User: My target is a DUF2489 domain-containing protein from Gammaproteobacteria, and my binder is an antibody Fv.

Target: MNASERKNITNLAQKIIDGSINIIEGCRQISSLKIEKEMRDNSDFLIIRGFESETDEYPLGIVRKNYNQESLRKLDKEIMTYLNESKPVILEACKNLIKKYGNSNV

Starting antibody: VH: EVQLQQSGAEVVRSGASVKLSCTASGFTFDELFIHWVKQRPEKGLEWIGWILDPDFTNYVPKFQGKATMTADTSSNTAYLQLSSLTSEDTAVYYCNAPFQDGFKPQDYWGQGTLVTVSA VL: DIVMTQSQKFMSTSVGDRVSITCKASQNINNDLAWYQQKPGQSPKLMIYSASSRHTGVPDRFTGSGSGTDFTLTISNMQSEDLADYFCQQRNETPSTFGAGTKLELK

Here is the predicted structure of the unmutated complex.
């Protein structure tokens, strides 16, 4: 994994932890990275992929315009329960990724 | 309710050091990056770096050697030490804790600490 | 580092006016831009995140727009309490960087 990929991972993980990116969106971006071997073999990436898989159909951003308000409210309520249960595990995985791939240059 | 309480204003001599504090209440300290931000009039806001825990920090290169961030998780307090002070270090220093609560970003700021460096 | 440029340092305005504040990034930052309001003696207050999303409690007269490198904060129907400094911030990559600010003043 090259320096650009390491920076991309650590930036995304940091943004998830500090709330700069929606946690579902952040995990989607990490899961879309073309790092096939690490994605398969690293437990922290596996945790993030599992969360992404469970949330992959949840509407974010402009896609939400395709839903009526009652549908969105119901979806938001259901996903919030799952998010609250998953958040500590996702944040810990992000901390581990930053520790593993961060600090190479500072 | 989440609050960040910063230490009081400091007047210090050129060449000395100062240590600022930022105490968090209303949440668990180890879940947040604590960011430090410097503000001078005309120069705007400058990001210094962040600390997650004592072993995990990141500094903007400009501030390496100038700033040292530490934390004490037992007291929910982050610290910023500034060394070899010059007039360029006269500024208001903020601690900032961005956080995601569900789908809503939260953005917590301390009240700021004025550091005045005297000749 | 990503340089954030706010070309207008000061803007004179009146209550009821429509005001547009611009911010330009030195490279593509997608929609990873925040807008802050700061009044004298106070810490910055988050107004807009992700370029166009209003933070909780922010009046709908505040509208964020743009993506990529060019961003705008628009205040419709200016109120006296809106007189402040306004800063953009990129959150795309570390180190996070800020614009120098735009100060709104009464005409």
């Amino acid at each position: 994994m090259n320096a650009s990929e390491r920076k991309n991972i650590t930036n995304l993980a940091q943004k998830i932890i500090d709330g700069s990116i929606n946690i579902i969106e952040g995990c989607r971006q990490i899961s879309s990275l073309k790092i096939e071997k690490e994605m398969r073999d690293n437990s922290d990436f596996l945790i993030i992929r599992g969360f992404e898989s469970e949330t992959d159909e949840y509407p974010l951003g402009i896609v939400r315009k395709n839903y009526n308000q009652e549908s969105l409210r119901k979806l938001d309520k259901e996903i919030m329960t799952y998010l609250n249960e998953s958040k500590p595990v996702i944040l810990e995985a992000c901390k581990n990724l930053i520790k593993k791939y961060g600090n190479s240059n500072v | 309710e989440v609050q960040l309480q910063q230490s009081g204003a400091e007047v210090v001599r050129s060449g000395a050091s100062v240590k600022l504090s930022c105490t968090a209440s209303g949440f668990t300290f180890d879940e947040l990056f604590i960011h430090w931000v410097k503000q001078r009039p005309e120069k705007g806001l400058e990001w210094i770096g962040w600390i997650l825990d004592p072993d995990f920090t990141n500094y903007v290169p400009k501030f390496q050697g100038k700033a040292t961030m530490t934390a004490d998780t037992s007291s929910n307090t982050a610290y910023l030490q500034l060394s070899s002070l010059t007039s360029e270090d006269t500024a208001v220093y903020y601690c900032n804790a961005p956080f995601q609560d569900g789908f809503k970003p939260q953005d917590y700021w301390g009240q700021g600490t004025l550091v005045t460096v005297s000749a | 580092d990503i340089v954030m440029t706010q070309s207008q340092k000061f803007m004179s305005t009146s209550v009821g006016d429509r005001v547009s504040i611009t911010c330009k990034a030195s490279q593509n930052i997608n929609n990873d831009l925040a807008w802050y309001q700061q009044k004298p003696g106070q810490s910055p207050k988050l107004m807009i995140y992700s370029a166009s999303s209003r933070h909780t409690g922010v009046p709908d007269r505040f509208t964020g727009s743009g993506s990529g490198t060019d961003f705008t904060l628009t205040i419709s129907n200016m109120q006296s309490e809106d007189l402040a400094d306004y800063f953009c911030q990129q959150r795309n990559e570390t180190p996070s960087t800020f614009g120098a600010g735009t100060k709104l003043e009464l005409k």

Where do they meet?

Advisor: On a largely helical surface, around target Gln14 to Asn22 and extending to Leu83 and Lys99. Every structure and outcome here is a computed prediction, not a laboratory measurement. HC and LC mark the antibody's heavy and light chains, each numbered sequentially; unprefixed residues are the target's.

User: Characterise the effect on binding of HC Phe56 to Arg with HC Pro98 to Met.

Advisor: HC Phe56 rests against Lys99, and HC Pro98 grazes Asp18. Predicted binding is essentially unaltered, so the starting design remains the baseline. The arginine contacts Ile98 and hydrogen-bonds to the Lys99 backbone, while the methionine packs against Asp18, without evident benefit.

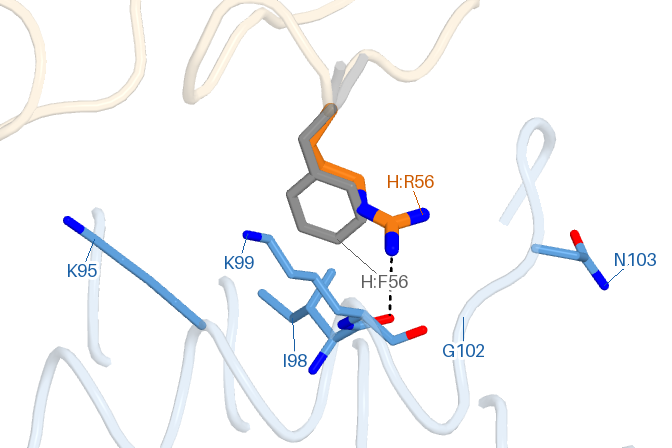
HC Phe56 to Arg near target Ile98 and Lys99, with the old side chain gray, the new orange and target residues blue. Only one of the repeated predictions is pictured each time, with dashes for its possible hydrogen bonds; the text follows the consensus of the predictions, so the two can differ.

User: Does HC Pro98 to Glu with HC Phe103 to Met improve or worsen binding?

Advisor: The proline skims Asp18; the phenylalanine nestles against Tyr58, Ile79, Met80 and Leu83. The pair worsens predicted binding and is dropped. No reliable pose emerges. Glutamate might repel Asp18, but neither mutation is isolated.

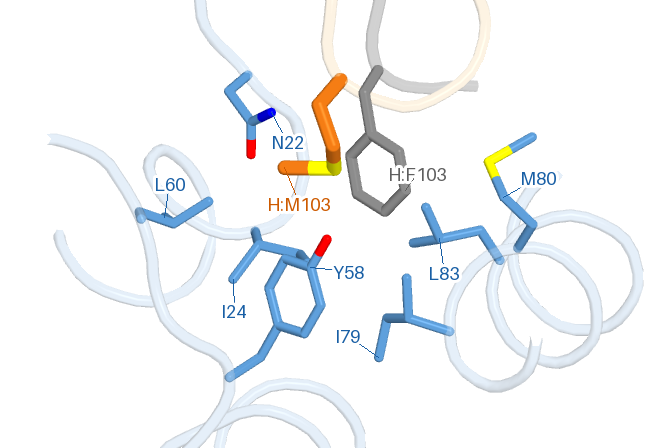
HC Phe103 to Met near target Tyr58, Met80 and Leu83.

User: Would ordering HC Gln100 to Ile with HC Phe103 to Arg give me a better binder?

Advisor: HC Gln100 lies against Gly19 and Asn22, and HC Phe103 covers that hydrophobic patch. No, the prediction is a far worse binder, so the baseline stands. The pose is uncertain, though losing an amide or placing charge near nonpolar residues could be costly.

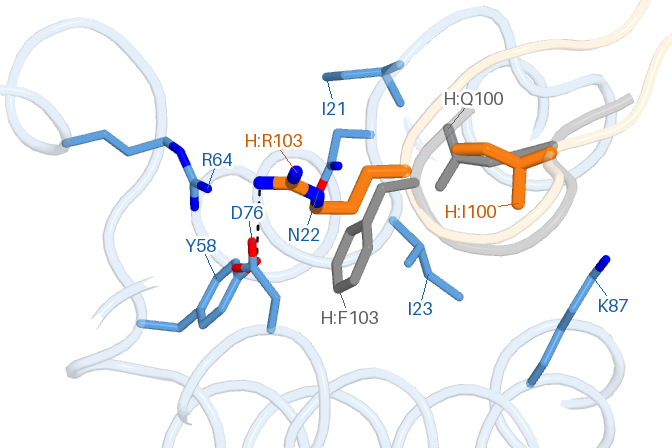
HC Gln100 to Ile and HC Phe103 to Arg near target Asn22 and Tyr58.

User: Would LC Asn92 to Gln make a stronger or weaker candidate?

Advisor: The asparagine only brushes Asn11 and Lys15. Neither; predicted binding seems equivalent, and the mutation is left out. The longer amide stays just as peripheral.

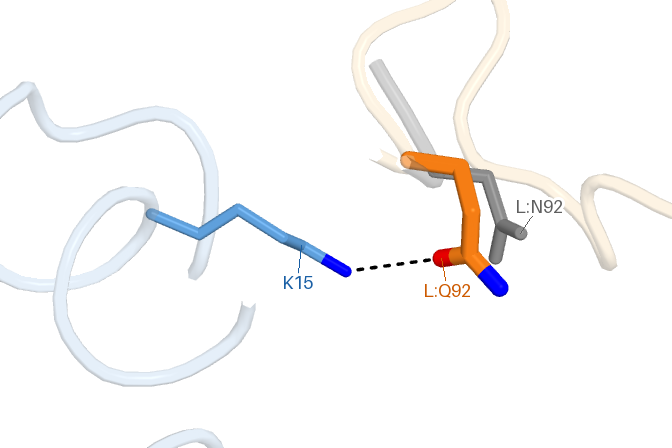
LC Asn92 to Gln near target Lys15.

User: Should I expect LC Glu93 to Lys to boost binding?

Advisor: The glutamate forms a salt bridge with Lys7. No, expect a decline; the glutamate stays. There is no dependable pose, but reversing the charge plausibly turns attraction into repulsion.

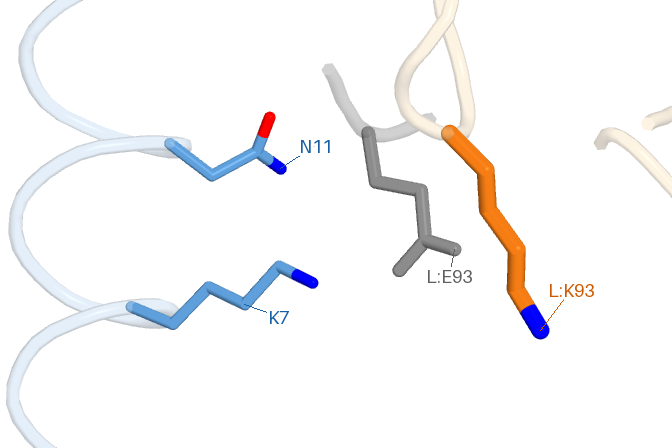
LC Glu93 to Lys near target Lys7 and Asn11.

User: Characterise the effect of HC Phe33 to Leu with HC Phe103 to Ser.

Advisor: HC Phe33 contacts Ile17 and Asp18; HC Phe103 occupies the Tyr58 patch. Favourable: predicted binding improves, making this the baseline. The leucine keeps both partners, and the serine meets Tyr58 and Arg64. HC Trp50 gains contact with Asp18, HC Asp101 packs against Lys87, and HC Gln100 hydrogen-bonds to the Ser20 backbone. Smaller side chains may let neighbours settle closer, though neither mutation can be credited alone.

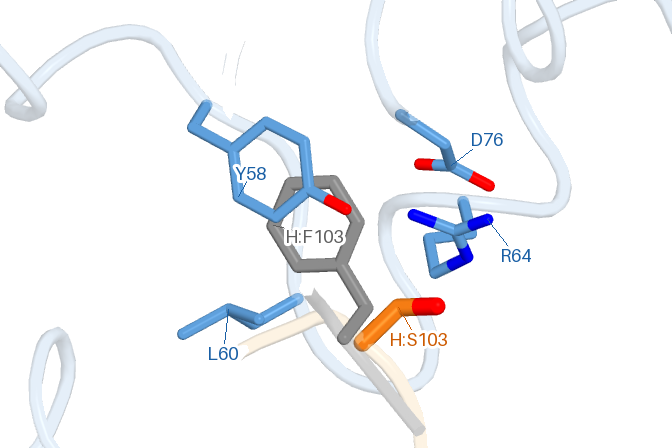
HC Phe103 to Ser near target Tyr58 and Arg64, with the old binder overlaid on the new pose.

User: Does HC Phe56 to Lys with HC Asp101 to Leu improve or worsen binding?

Advisor: HC Phe56 now touches Ile17, Lys95 and Lys99, while HC Asp101 salt-bridges Lys87. The pair greatly worsens predicted binding and is discarded. Without a trustworthy pose, I can only suspect the lost charge pair and a lysine placed among lysines.

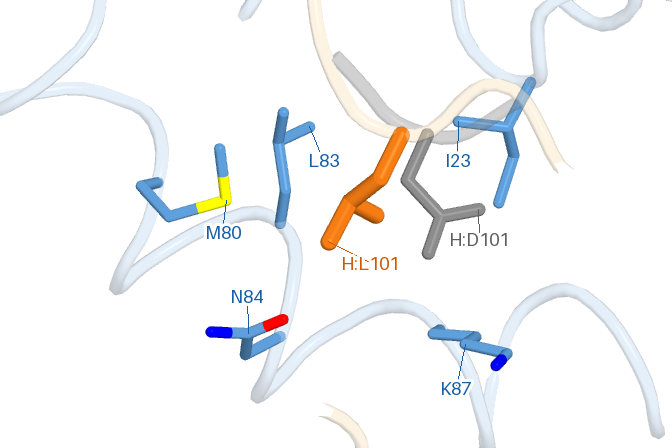
HC Asp101 to Leu near target Leu83 and Lys87.

User: Would ordering HC Pro98 to Met with HC Phe99 to Gly give me a better binder?

Advisor: The proline lightly touches Asp18 and Gly19, and the phenylalanine grazes Lys87. Yes, a better binder is predicted, and both join the baseline. The pose moves: the methionine packs against Asp18, and the glycine makes a backbone-to-backbone hydrogen bond with it, while HC His35 loses its Asp18 contacts. Added loop flexibility may permit this fit.

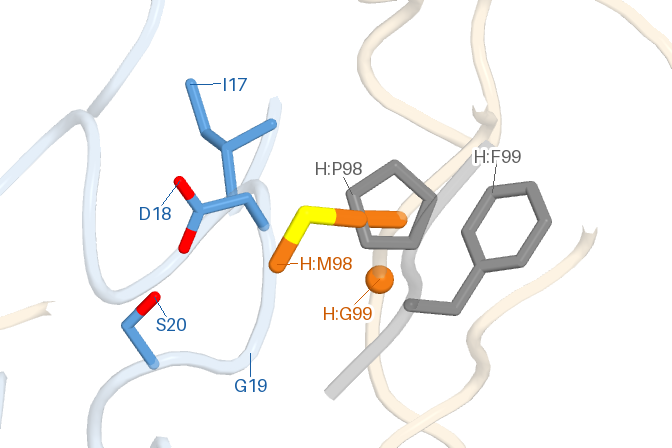
HC Pro98 to Met and HC Phe99 to Gly near target Asp18, with the old binder overlaid on the new pose.

User: Would HC Gly99 to Phe with HC Ser103 to Phe be a stronger or weaker candidate?

Advisor: The glycine holds the Asp18 backbone, and the serine now hydrogen-bonds to Asn22. Neither; modelled binding seems equivalent, so the baseline holds. HC Phe99 keeps the backbone bond, which evidently does not require glycine. HC Phe103 covers the hydrophobic patch, but HC Gln100 loses contacts with Ile16 and Ile23, perhaps offsetting that gain.

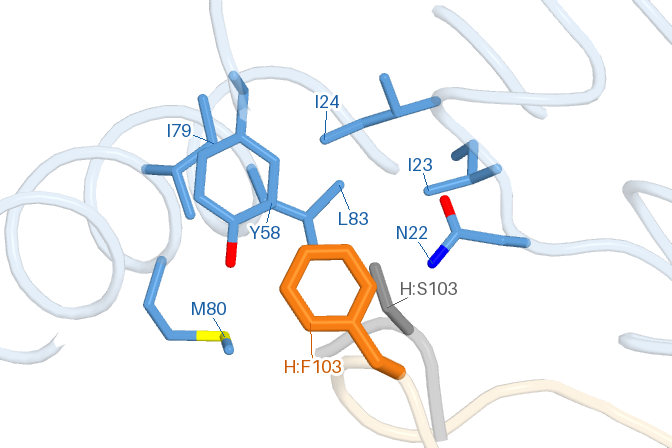
HC Ser103 to Phe near target Ile24, Tyr58 and Leu83.

User: Should I expect HC Phe56 to Arg alone to boost binding?

Advisor: The ring now spans Ile98, Lys99, Asn103 and Ser104. No, expect a decline; the phenylalanine stays. Arginine turns to Lys95, hydrogen-bonding to its backbone, and the salt bridge from HC Asp53 to Lys99 disappears. The first trial may have tolerated arginine because the ring then had less packing to lose.

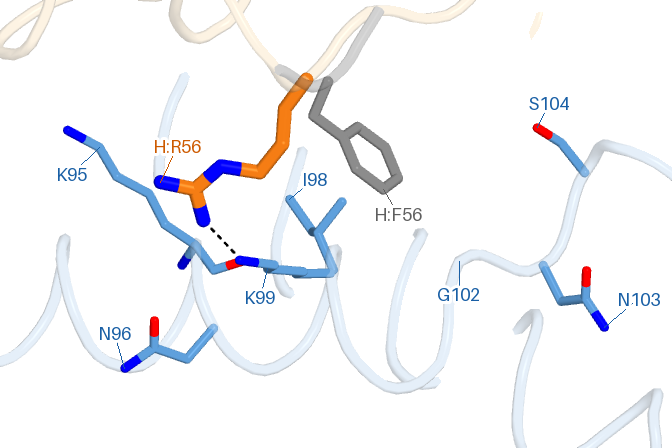
HC Phe56 to Arg near target Lys95, Ile98 and Lys99.

User: Characterise the effect of HC Phe56 to Gln with HC Thr57 to Asp.

Advisor: The ring has those same partners, and the threonine skims Ser104 and Asn105. Unfavourable: predicted binding suffers, and neither is kept. The glutamine retains only Lys99, the aspartate finds no lasting partner, and HC Asn58 loses its hydrogen bond to the Asn103 backbone. Reduced packing probably contributes.

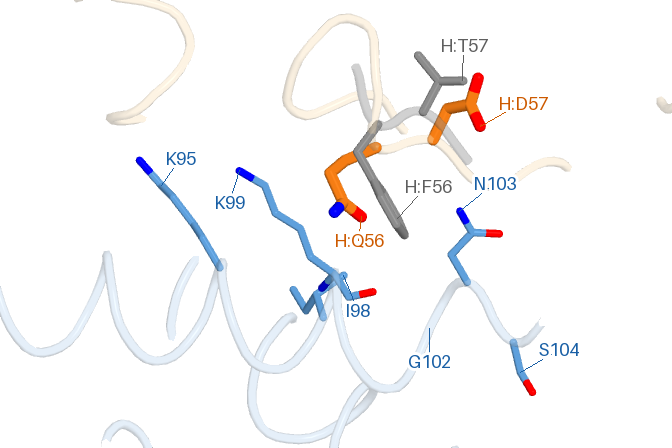
HC Phe56 to Gln and HC Thr57 to Asp near target Lys99 and Ser104.

User: Does HC Asp101 to Val with LC Arg91 to Tyr improve or worsen binding?

Advisor: The aspartate now only brushes Asn84 and Lys87; the arginine leans on Ser20. Predicted binding worsens sharply, so both are rejected. The valine meets Met80, while the tyrosine keeps Ser20 and bonds to Lys15 through its own backbone. The antibody repositions, losing contacts with Gln14 and Lys95, but gains others, so contacts alone do not explain so large a drop.

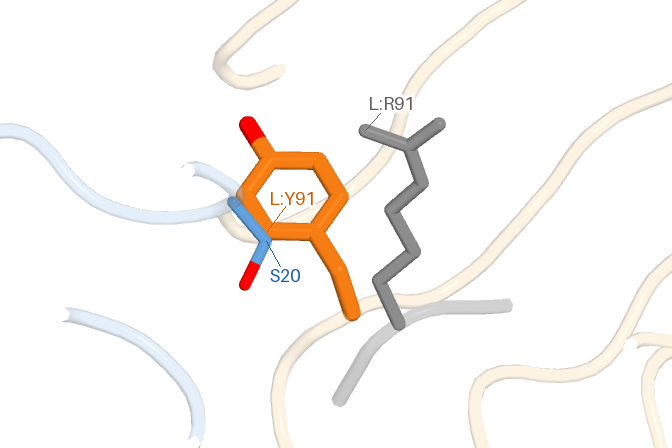
LC Arg91 to Tyr near target Ser20.

User: Would ordering HC Ser103 to Leu give me a better binder?

Advisor: The serine hydrogen-bonds to Asn22. Yes, the prediction is a better binder, which becomes the baseline. Leucine packs against Asn22, Ile24, Tyr58 and Leu83, and HC Gln100 gains contact with Asn22. It probably covers the hydrophobic patch without disturbing its neighbours as bulkier phenylalanine may.

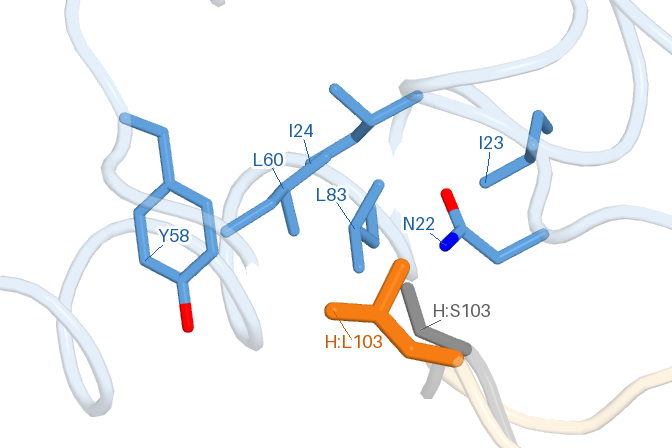
HC Ser103 to Leu near target Ile24, Tyr58 and Leu83.

User: Would HC Leu52 to Met with HC Gly99 to Lys be a stronger or weaker candidate?

Advisor: The leucine sits against Lys95, Ile98 and Lys99, and the glycine bonds to the Asp18 backbone. Weaker, the prediction suggests, so the baseline stays. Methionine keeps the same partners, but the new lysine loses the backbone bond, the likelier cause.

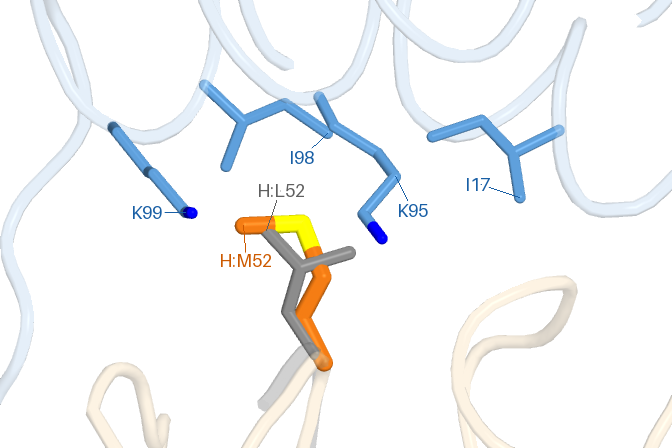
HC Leu52 to Met near target Lys95, Ile98 and Lys99.

User: Should I expect LC Asn92 to Asp to boost binding?

Advisor: Its backbone now hydrogen-bonds to Asn11 and Lys15. No, expect no real change; the asparagine stays. Aspartate keeps only the Asn11 bond. As with glutamine, the side chain seems to matter little.

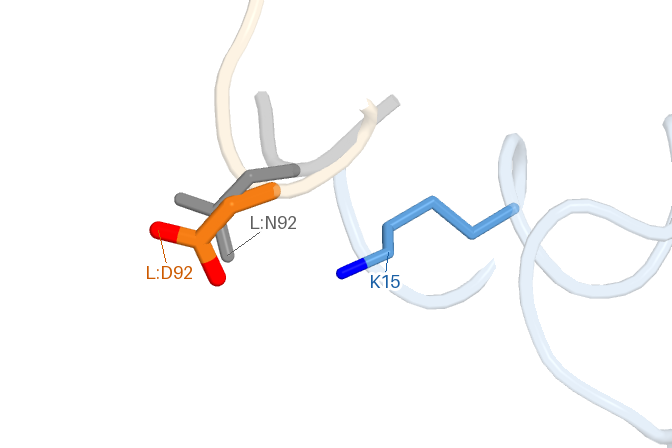
LC Asn92 to Asp near target Lys15.

User: Characterise the effect of HC Gln100 to Phe.

Advisor: The glutamine's amide hydrogen-bonds to the backbones of Ile16, Ile21 and Ile23, and its own backbone bonds to Lys87. Unfavourable: predicted binding suffers, so the glutamine remains. The ring rests against Ile21 and Asn22 in an altered pose, and probably cannot compensate for the lost hydrogen bonds.

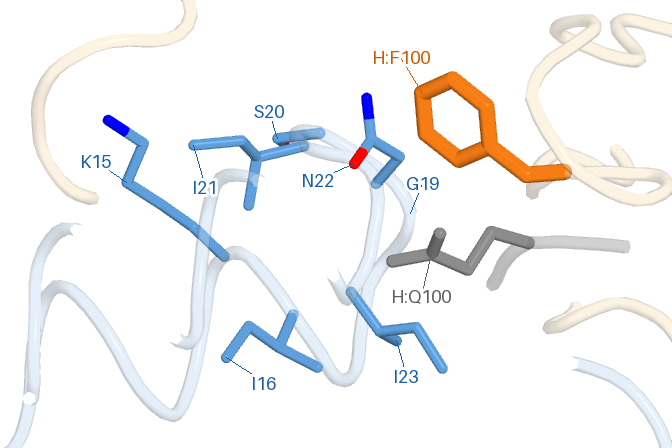
HC Gln100 to Phe near target Ile16, Ile21, Asn22 and Ile23.

User: Which design is best overall?

Advisor: The one carrying HC Phe33 to Leu, HC Pro98 to Met, HC Phe99 to Gly and HC Phe103 to Leu. It is predicted to bind far better than the start, with a confidently modelled interface.

Final antibody: VH: EVQLQQSGAEVVRSGASVKLSCTASGFTFDELLIHWVKQRPEKGLEWIGWILDPDFTNYVPKFQGKATMTADTSSNTAYLQLSSLTSEDTAVYYCNAMGQDGLKPQDYWGQGTLVTVSA VL: DIVMTQSQKFMSTSVGDRVSITCKASQNINNDLAWYQQKPGQSPKLMIYSASSRHTGVPDRFTGSGSGTDFTLTISNMQSEDLADYFCQQRNETPSTFGAGTKLELK

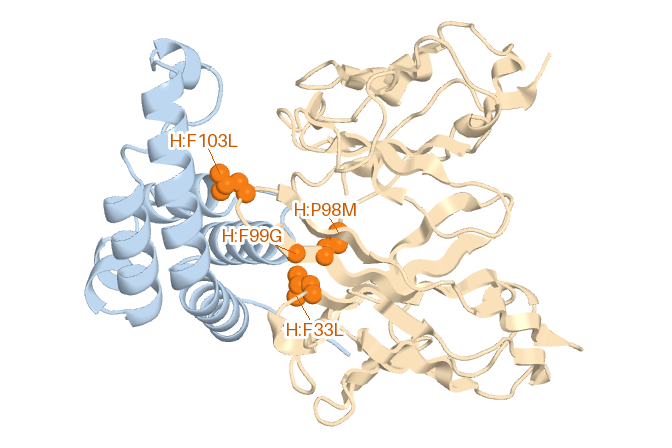
The final complex, with the target pale blue, the antibody pale orange and side chains that differ from the start as orange spheres.

User: What does this target want from a binder?

Advisor: The predictions favour a polar anchor flanked by hydrophobic packing. HC Gln100 supplies an amide for the target's backbone, HC Gly99 bonds to the Asp18 backbone, and HC Met98 and HC Leu33 pack against Asp18, though those last three are never tested singly. A medium aliphatic side chain, HC Leu103, suits the Tyr58 patch, while HC Leu52 and aromatic HC Phe56 cover Ile98 and Lys99. Acidic HC Asp53 and LC Asp32 pair with Lys99 and Lys15.

They disfavour hydrophobic replacements for HC Gln100, polar or charged replacements for a well-packed HC Phe56, and charge reversal at LC Glu93. Hydrophobic replacements for HC Asp101 and lysine in place of HC Gly99 also look risky, although that evidence comes only from paired mutations.